The starting design is a 65-residue minibinder with three helices, the second and third of which lie against its target, the bacterial very short patch repair endonuclease.

Target sequence: MSRQRTANTAPETRLRKLLHARGLRFRTEYVVDGLPRRRVDIVFTRVRLAVLVDGCFWHGCPEHCVTPKSNTAWWTAKIQTNRQRDRDTDARLAALGWSVLRIWEHTPPESAADTVERAYRALID

Starting binder sequence: SKLQELGAGGPRAFRRWFRRQLRQFRRYIRERDPDEAPPEQVAEDYRFFHEFMRDIRERAQAAAQ

This is the structural model for those sequences.
């Protein structure tokens, strides 16, 4: 298994490029103190904003879910487990003082960047 | 639909989408808390993942007609 992220993860990569072009400074694949094993896709440490980009297939997107022809019960259980883990991650980040923003990978990159920038700006007052 | 989108893009688009799903799935497994699932459950999850990807490929190809 590769320990490196590939540069061709298109939706998240496009979002990162737009945020960078807007002059925003952030870190990627960040491990928050007190929450090992749960890397956050994009963080703004100055304002403690955590941004997670959710894959439509694995996080239960209501618009883009594809149900398998077989093993449906196993797939449903895995999706529900993943959603429960997301809720747990959000709650733990909030308890550690982070603002959490989740964005679907299907969100157009410019719209996602607008949302992230707006949240960042609101936090720096 | 997602199946129609994947079929219309042809094999190259499907491979790009598949690689993205595999990376996301590997990240999910890697970030698992130690007591979340036993090793045989992880192995079963990978088998299910590949079976599902084959199913989607076949259905996307059919939808492209």
């Amino acid at each position: 298994m590769s320990r490196q992220r590939t540069a061709n993860t298109a939706p998240e990569t496009r979002l990162r490029k737009l945020l960078h072009a807007r002059g925003l400074r952030f870190r990627t694949e960040y491990v928050v103190d007190g929450l090992p094993r749960r890397r956050v896709d994009i963080v703004f440490t100055r304002v403690r904003l955590a941004v997670l980009v959710d894959g439509c297939f694995w996080h239960g997107c209501p618009e883009h879910c594809v149900t398998p022809k077989s093993n449906t019960a196993w797939w449903t259980a895995k999706i529900q487990t993943n959603r429960q883990r997301d809720r747990d991650t959000d709650a733990r980040l909030a308890a550690l003082g982070w603002s959490v923003l989740r964005i679907w990978e299907h969100t157009p990159p410019e719209s996602a960047a607008d949302t992230v920038e707006r949240a960042y700006r609101a936090l720096i007052d | 639909s997602k199946l129609q989108e994947l079929g219309a893009g042809g094999p190259r688009a499907f491979r790009r989408w598949f690689r993205r799903q595999l990376r996301q799935f590997r990240r999910y497994i890697r970030e698992r808390d130690p007591d979340e699932a036993p090793p045989e459950q992880v192995a079963e999850d990978y088998r299910f993942f590949h079976e599902f990807m084959r199913d989607i490929r076949e259905r996307a190809q059919a939808a492209a007609q």

The binder's Trp17, Phe25, Phe49 and Phe52 gather around the target's Phe57 and Trp58. Helix 3 also follows the target loop from Val66 to Asn71, and salt bridges line the rim. All structures and effects described here are computed, and none has been confirmed by experiment. Each variant is compared with its parent, the best design so far.

The first variant has aspartate in place of Trp17, glutamate in place of Asp45, phenylalanine in place of Met53 and tryptophan in place of Arg59. The original residues touch the target's Phe57, Thr67, Lys69 and Lys78. The combination is expected to hurt. No reliable pose emerges, though a charge beside the target's Phe57 is one plausible cost.

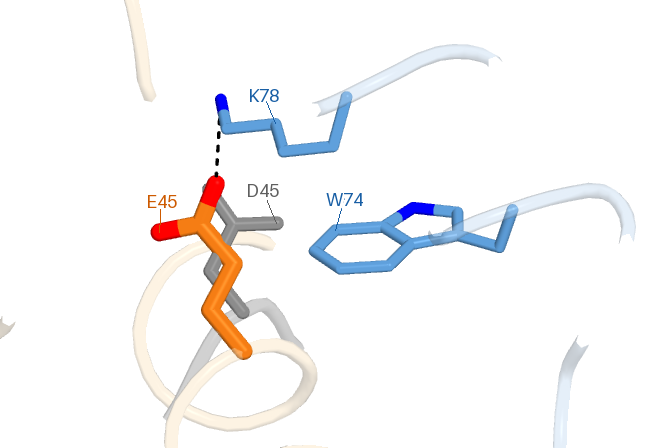
Glutamate in place of Asp45 near the target's Trp74 and Lys78, with the old side chain gray, the new one orange and target residues blue. In every panel, a dashed line is a polar contact in that particular model; a bond that most other predictions lack is treated as absent in the text.

Threonine in place of Lys2, which rests on the target's Val66 from helix 1, is expected to make little difference. Threonine keeps that contact and hydrogen-bonds to the backbone of target His64, perhaps too peripherally to matter.

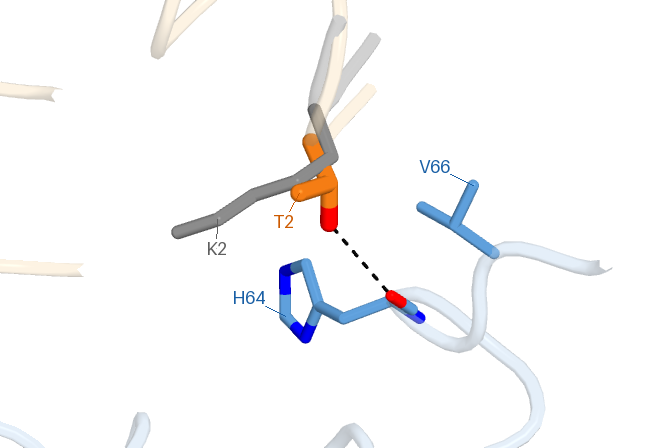
Threonine in place of Lys2, beside the target's His64 and Val66.

Tyrosine in place of Phe52 alters a helix 3 ring lying against the target's Phe57, Thr67, Pro68 and Trp75. The predicted effect is neutral. New hydrogen bonds to target Val66 and Trp75 may be offset by contacts lost at the binder's Gln21 and Met53.

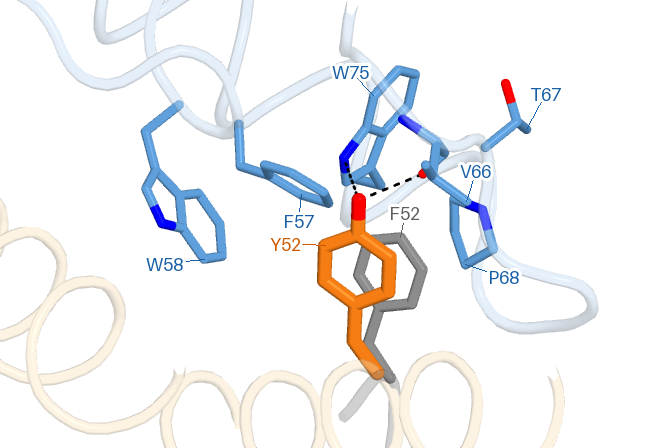
Tyrosine in place of Phe52, among the target's Phe57, Val66, Pro68 and Trp75.

Next come valine in place of Gln24, aspartate in place of Arg27, tryptophan in place of Gln41 and glutamine in place of Phe48. Position 41 only grazes the target, while the others engage its Trp58, Glu105, Asp41, Asn71 and Trp74. This set is expected to hurt badly. The binder cannot be placed with confidence, but an acid facing the target's Asp41 could contribute.

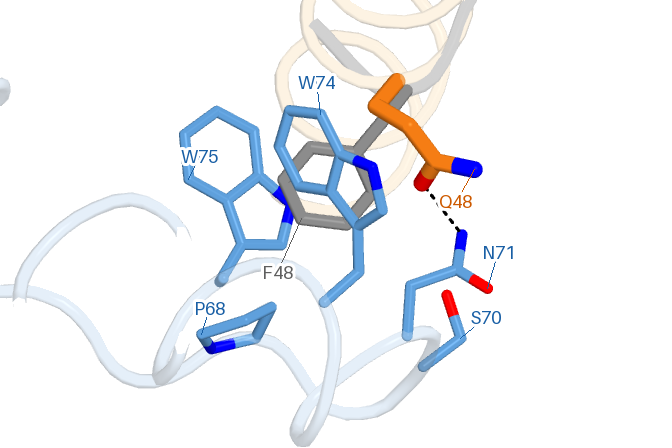
Glutamine in place of Phe48, near the target's Asn71 and Trp74.

Methionine in place of Tyr28, a helix 2 residue touching the target's Asn82, is expected to help. The flexible, nonpolar chain reaches target Trp58, probably extending the hydrophobic center of the interface. This variant becomes the parent.

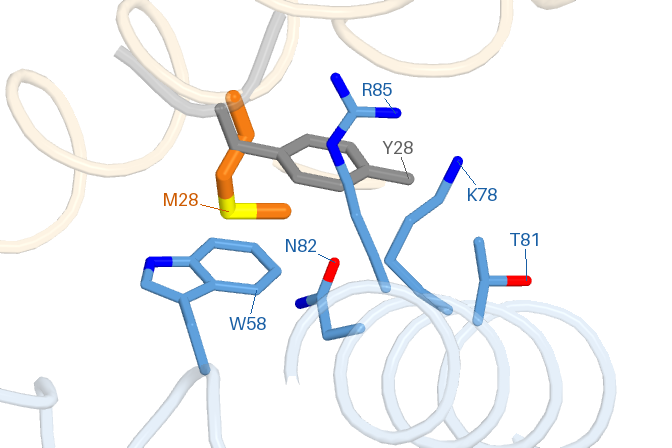
Methionine in place of Tyr28, near the target's Trp58 and Asn82.

Another variant combines valine in place of Leu3, lysine in place of Arg30, leucine in place of Arg32 and lysine in place of Asp55. Positions 3 and 55 touch the target's Val66 and Lys69, respectively, and both arginines lie near basic target residues. These changes are expected to hurt greatly. With no dependable pose, repulsion between position 55 and target Lys69 is only a guess.

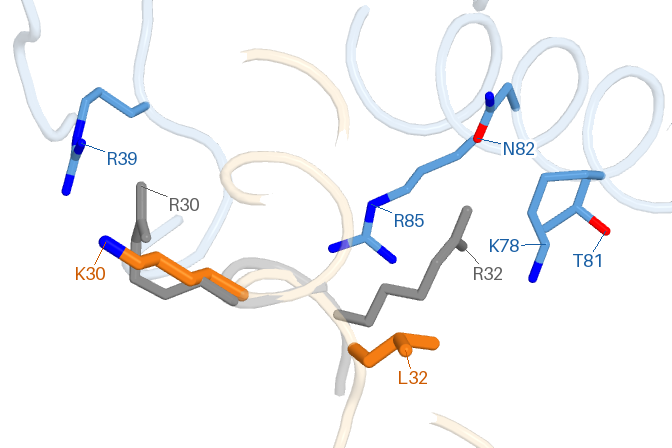
Leucine in place of Arg32 and lysine in place of Arg30, overlaid on the parent's pose near the target's Arg39, Lys78 and Arg85.

With arginine in place of Phe48, which lies on the target's Asn71 and Trp74, no real change is expected. Arginine hydrogen-bonds to the former and still leans on the latter, so a ring seems unnecessary here.

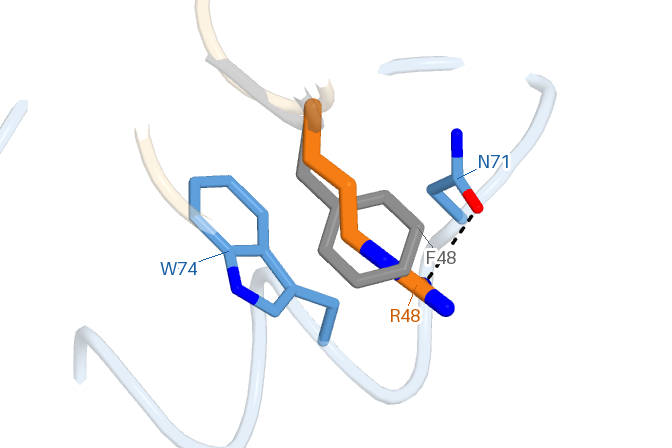
Arginine in place of Phe48, beside the target's Asn71 and Trp74.

Glutamate in place of Met28, the parent's contact with target Trp58 at that position, is expected neither to help nor to hurt. It touches the target's Asn82 and pairs with its Arg85, apparently an even trade of nonpolar packing for a salt bridge. Methionine stays.

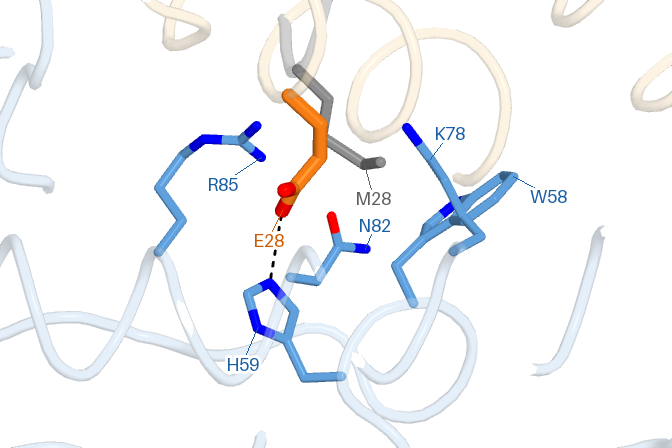
Glutamate in place of Met28, near the target's Trp58, Asn82 and Arg85.

Now consider tyrosine in place of Arg20, aspartate in place of Glu31, serine in place of Phe48 and tryptophan in place of Arg59. The first two positions meet the target's Pro11, Glu105 and Arg85, the others its Trp74 and the loop along helix 3. The prediction hardly moves. Position 20 loses its salt bridge to target Glu105, while Asp31 gains one to target Arg39 and Trp59 covers target Pro68 and Lys69, so gains and losses may cancel.

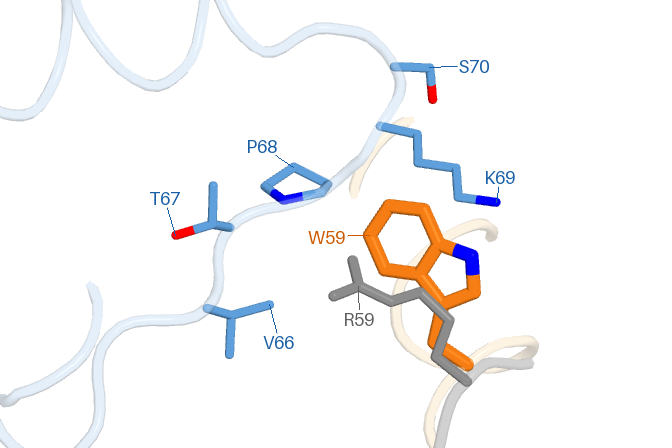
Tryptophan in place of Arg59, beside the target's Pro68 and Lys69.

Tryptophan in place of Arg59 recurs with leucine in place of Met28, aspartate in place of Arg32 and tyrosine in place of Phe48. Position 32 scarcely reaches the target, while the rest contact its Trp58, Trp74 and the same loop. Together they are expected to hurt. Although Asp32 pairs with target Arg39, the binder's Gln21 loses its hold on target Phe57 and its backbone hydrogen bond with target Trp58, which may matter more.

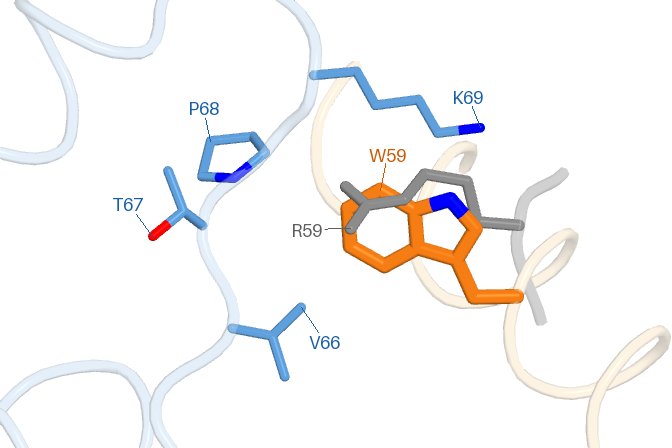
Tryptophan in place of Arg59, along the target's Val66 to Lys69.

Aspartate in place of Phe52 puts a small acid where a ring meets the target's Phe57, Trp75 and Val66 to Pro68. It is expected to help greatly, and is carried forward. Aspartate still touches target Pro68 and hydrogen-bonds to both backbone and side chain of target Asn71. Neighboring binder residues also gain contacts, suggesting that a shorter side chain lets helix 3 settle closer.

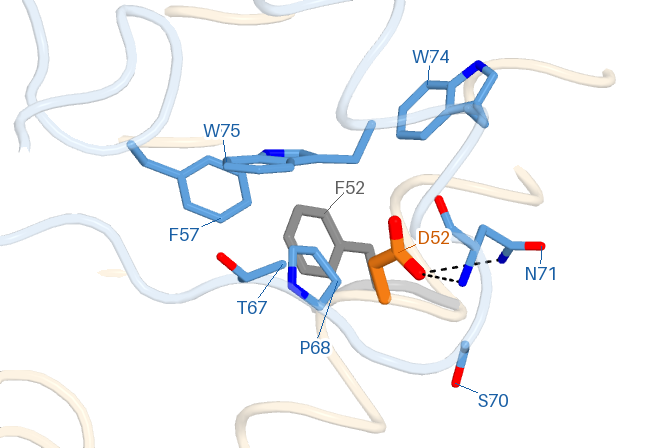
Aspartate in place of Phe52, near the target's Pro68, Asn71 and Trp75.

Lysine in place of Asp52, the residue now bonded to target Asn71, is expected to hurt severely. Lysine lies against the target's Pro68 and Trp75, and those hydrogen bonds vanish. Its length and positive charge probably both fit poorly beside this lysine-bearing loop.

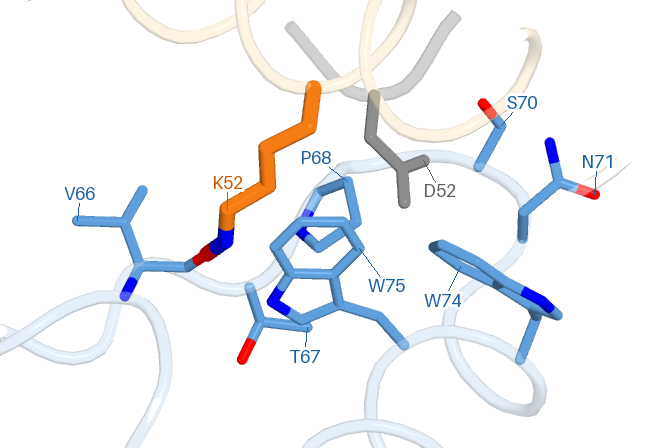
Lysine in place of Asp52, near the target's Pro68, Asn71 and Trp75.

Valine in place of Phe49 shrinks a helix 3 residue spanning the target's Trp58 and Trp74. The change is expected to hurt. Valine reaches only Trp58, and likely leaves this aromatic surface less well covered.

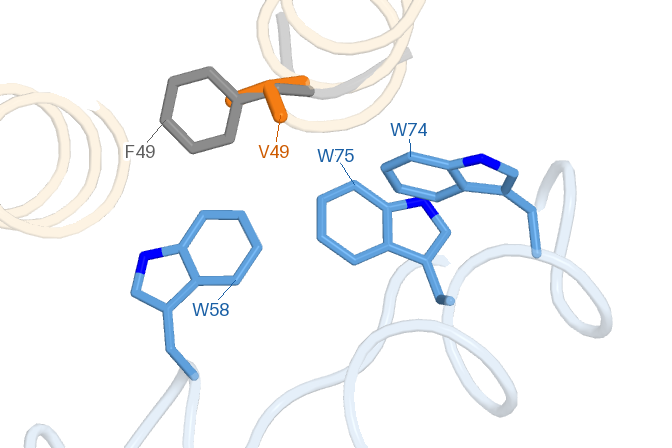
Valine in place of Phe49, by the target's Trp58 and Trp74.

A further variant carries leucine in place of Phe25, alanine in place of Arg32, and isoleucine in place of both Phe48 and Asp52. The arginine sits near the target's like-charged Lys78, and the others touch its Trp58, Pro68, Asn71 and Trp74. The set is expected to help, making this the new parent. Leu25 keeps contact with target Trp58, Ala32 makes a backbone hydrogen bond with target Arg37, and both isoleucines meet target Asn71 and Trp74. Reduced repulsion and compact packing may contribute, but no single change can be credited.

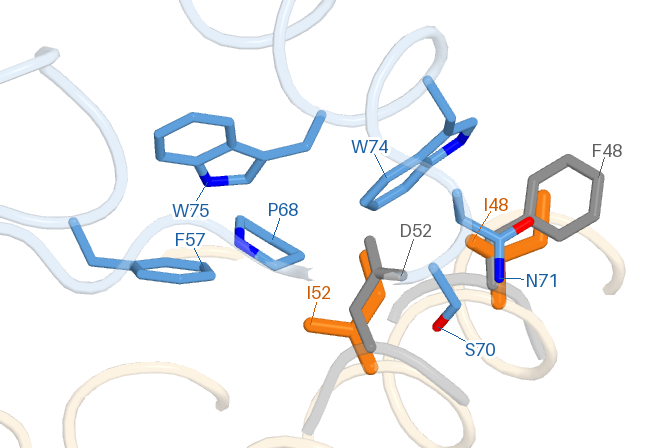
Isoleucine in place of both Asp52 and Phe48, near the target's Pro68, Asn71 and Trp74.

Tyrosine in place of both Gln21 and Arg30 comes with glutamate in place of Pro34 and lysine in place of Arg59. Position 21 engages the target's Phe57 and Trp58, positions 30 and 34 its Arg37, and position 59 its Thr67 and Lys69. This combination is expected to hurt a great deal. Tyr21 gains contacts, Lys59 preserves them and Glu34 pairs with target Arg85, but positions 30 and 34 both release target Arg37. That loss, or crowding at position 21, may be responsible.

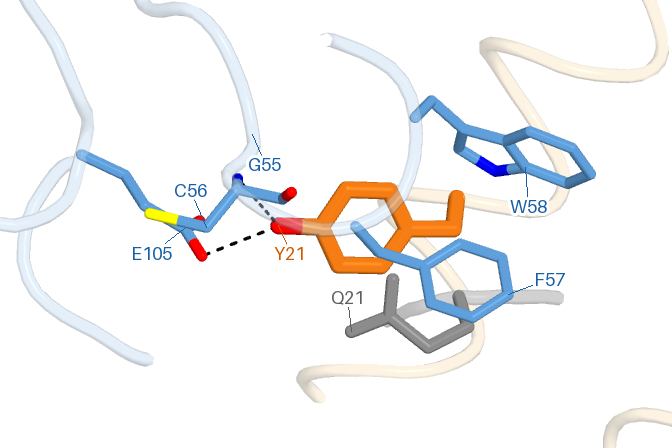
Tyrosine in place of Gln21, among the target's Phe57, Trp58 and Glu105.

Tyrosine in place of Phe49, which rests on target Trp58, is expected to leave things much as they are. The ring keeps that contact and the hydroxyl seems to add nothing, so phenylalanine remains.

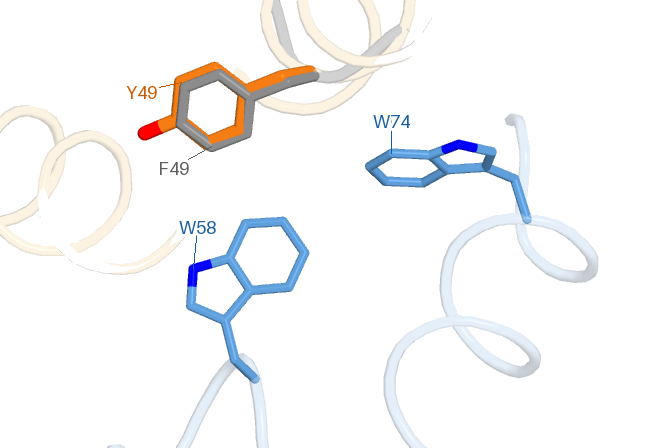
Tyrosine in place of Phe49, by the target's Trp58 and Trp74.

Take next methionine in place of Leu3, isoleucine in place of Leu6, alanine in place of Gln21 and glutamine in place of Glu31. The leucines brush the target's Val66, position 21 meets its Phe57 and Trp58, and position 31 its Arg37, Arg39 and Arg85. The changes are expected to hurt markedly. Ala21 no longer reaches target Phe57, and Gln31 touches target Arg37 and Arg38 without the former charge or hydrogen bonds. Either loss could explain the result.

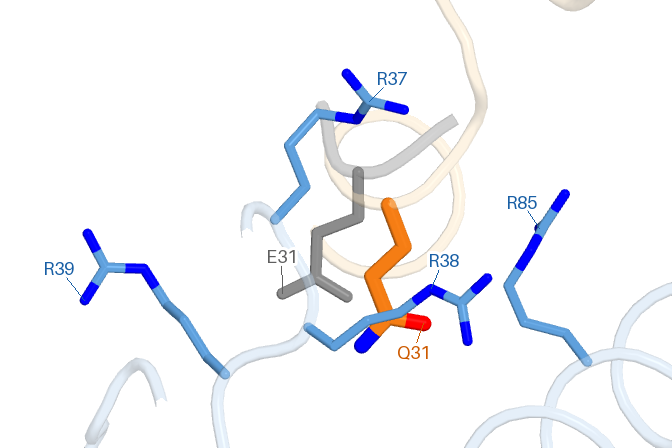
Glutamine in place of Glu31, among the target's Arg37, Arg38, Arg39 and Arg85.

The best design overall carries Leu25, Met28, Ala32, Ile48 and Ile52. Its interface is confidently modelled and is predicted to be far better than the starting one.

Final binder sequence: SKLQELGAGGPRAFRRWFRRQLRQLRRMIREADPDEAPPEQVAEDYRIFHEIMRDIRERAQAAAQ

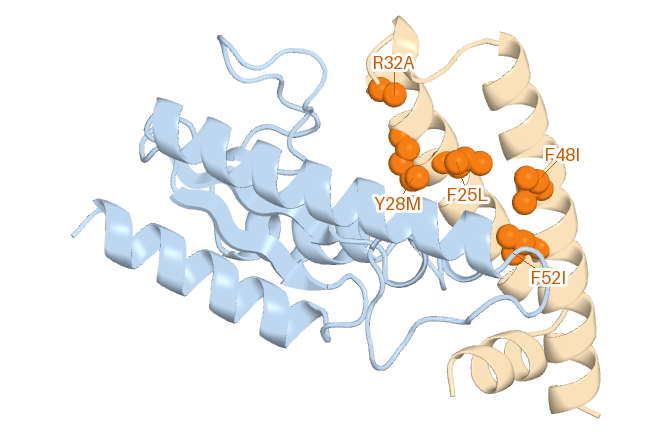
The final complex, with the target pale blue, the binder pale orange and side chains that differ from the start as orange spheres.

The predictions favor a binder that covers the target's Phe57, Trp58 and Trp74 with mostly nonpolar side chains, including Trp17, Leu25, Met53, Ile56 and an aromatic ring at position 49. Position 28 does better with methionine than tyrosine, and glutamate serves about as well as methionine. Position 52 favors a compact residue that meets target Asn71, either aspartate or, with its accompanying changes, isoleucine. Position 48 is more tolerant.

Around this center, the favored design keeps Gln21 against the target's Phe57 and Trp58 and matches charges, with Arg20 and Arg27 facing target acids and Glu31 and Asp45 facing basic residues. The predictions argue against lysine or a large ring at position 52 and valine at position 49. Less certainly, since those changes come in groups, they discourage replacing Gln21, reversing the charge at positions 27 or 55, or neutralizing Glu31.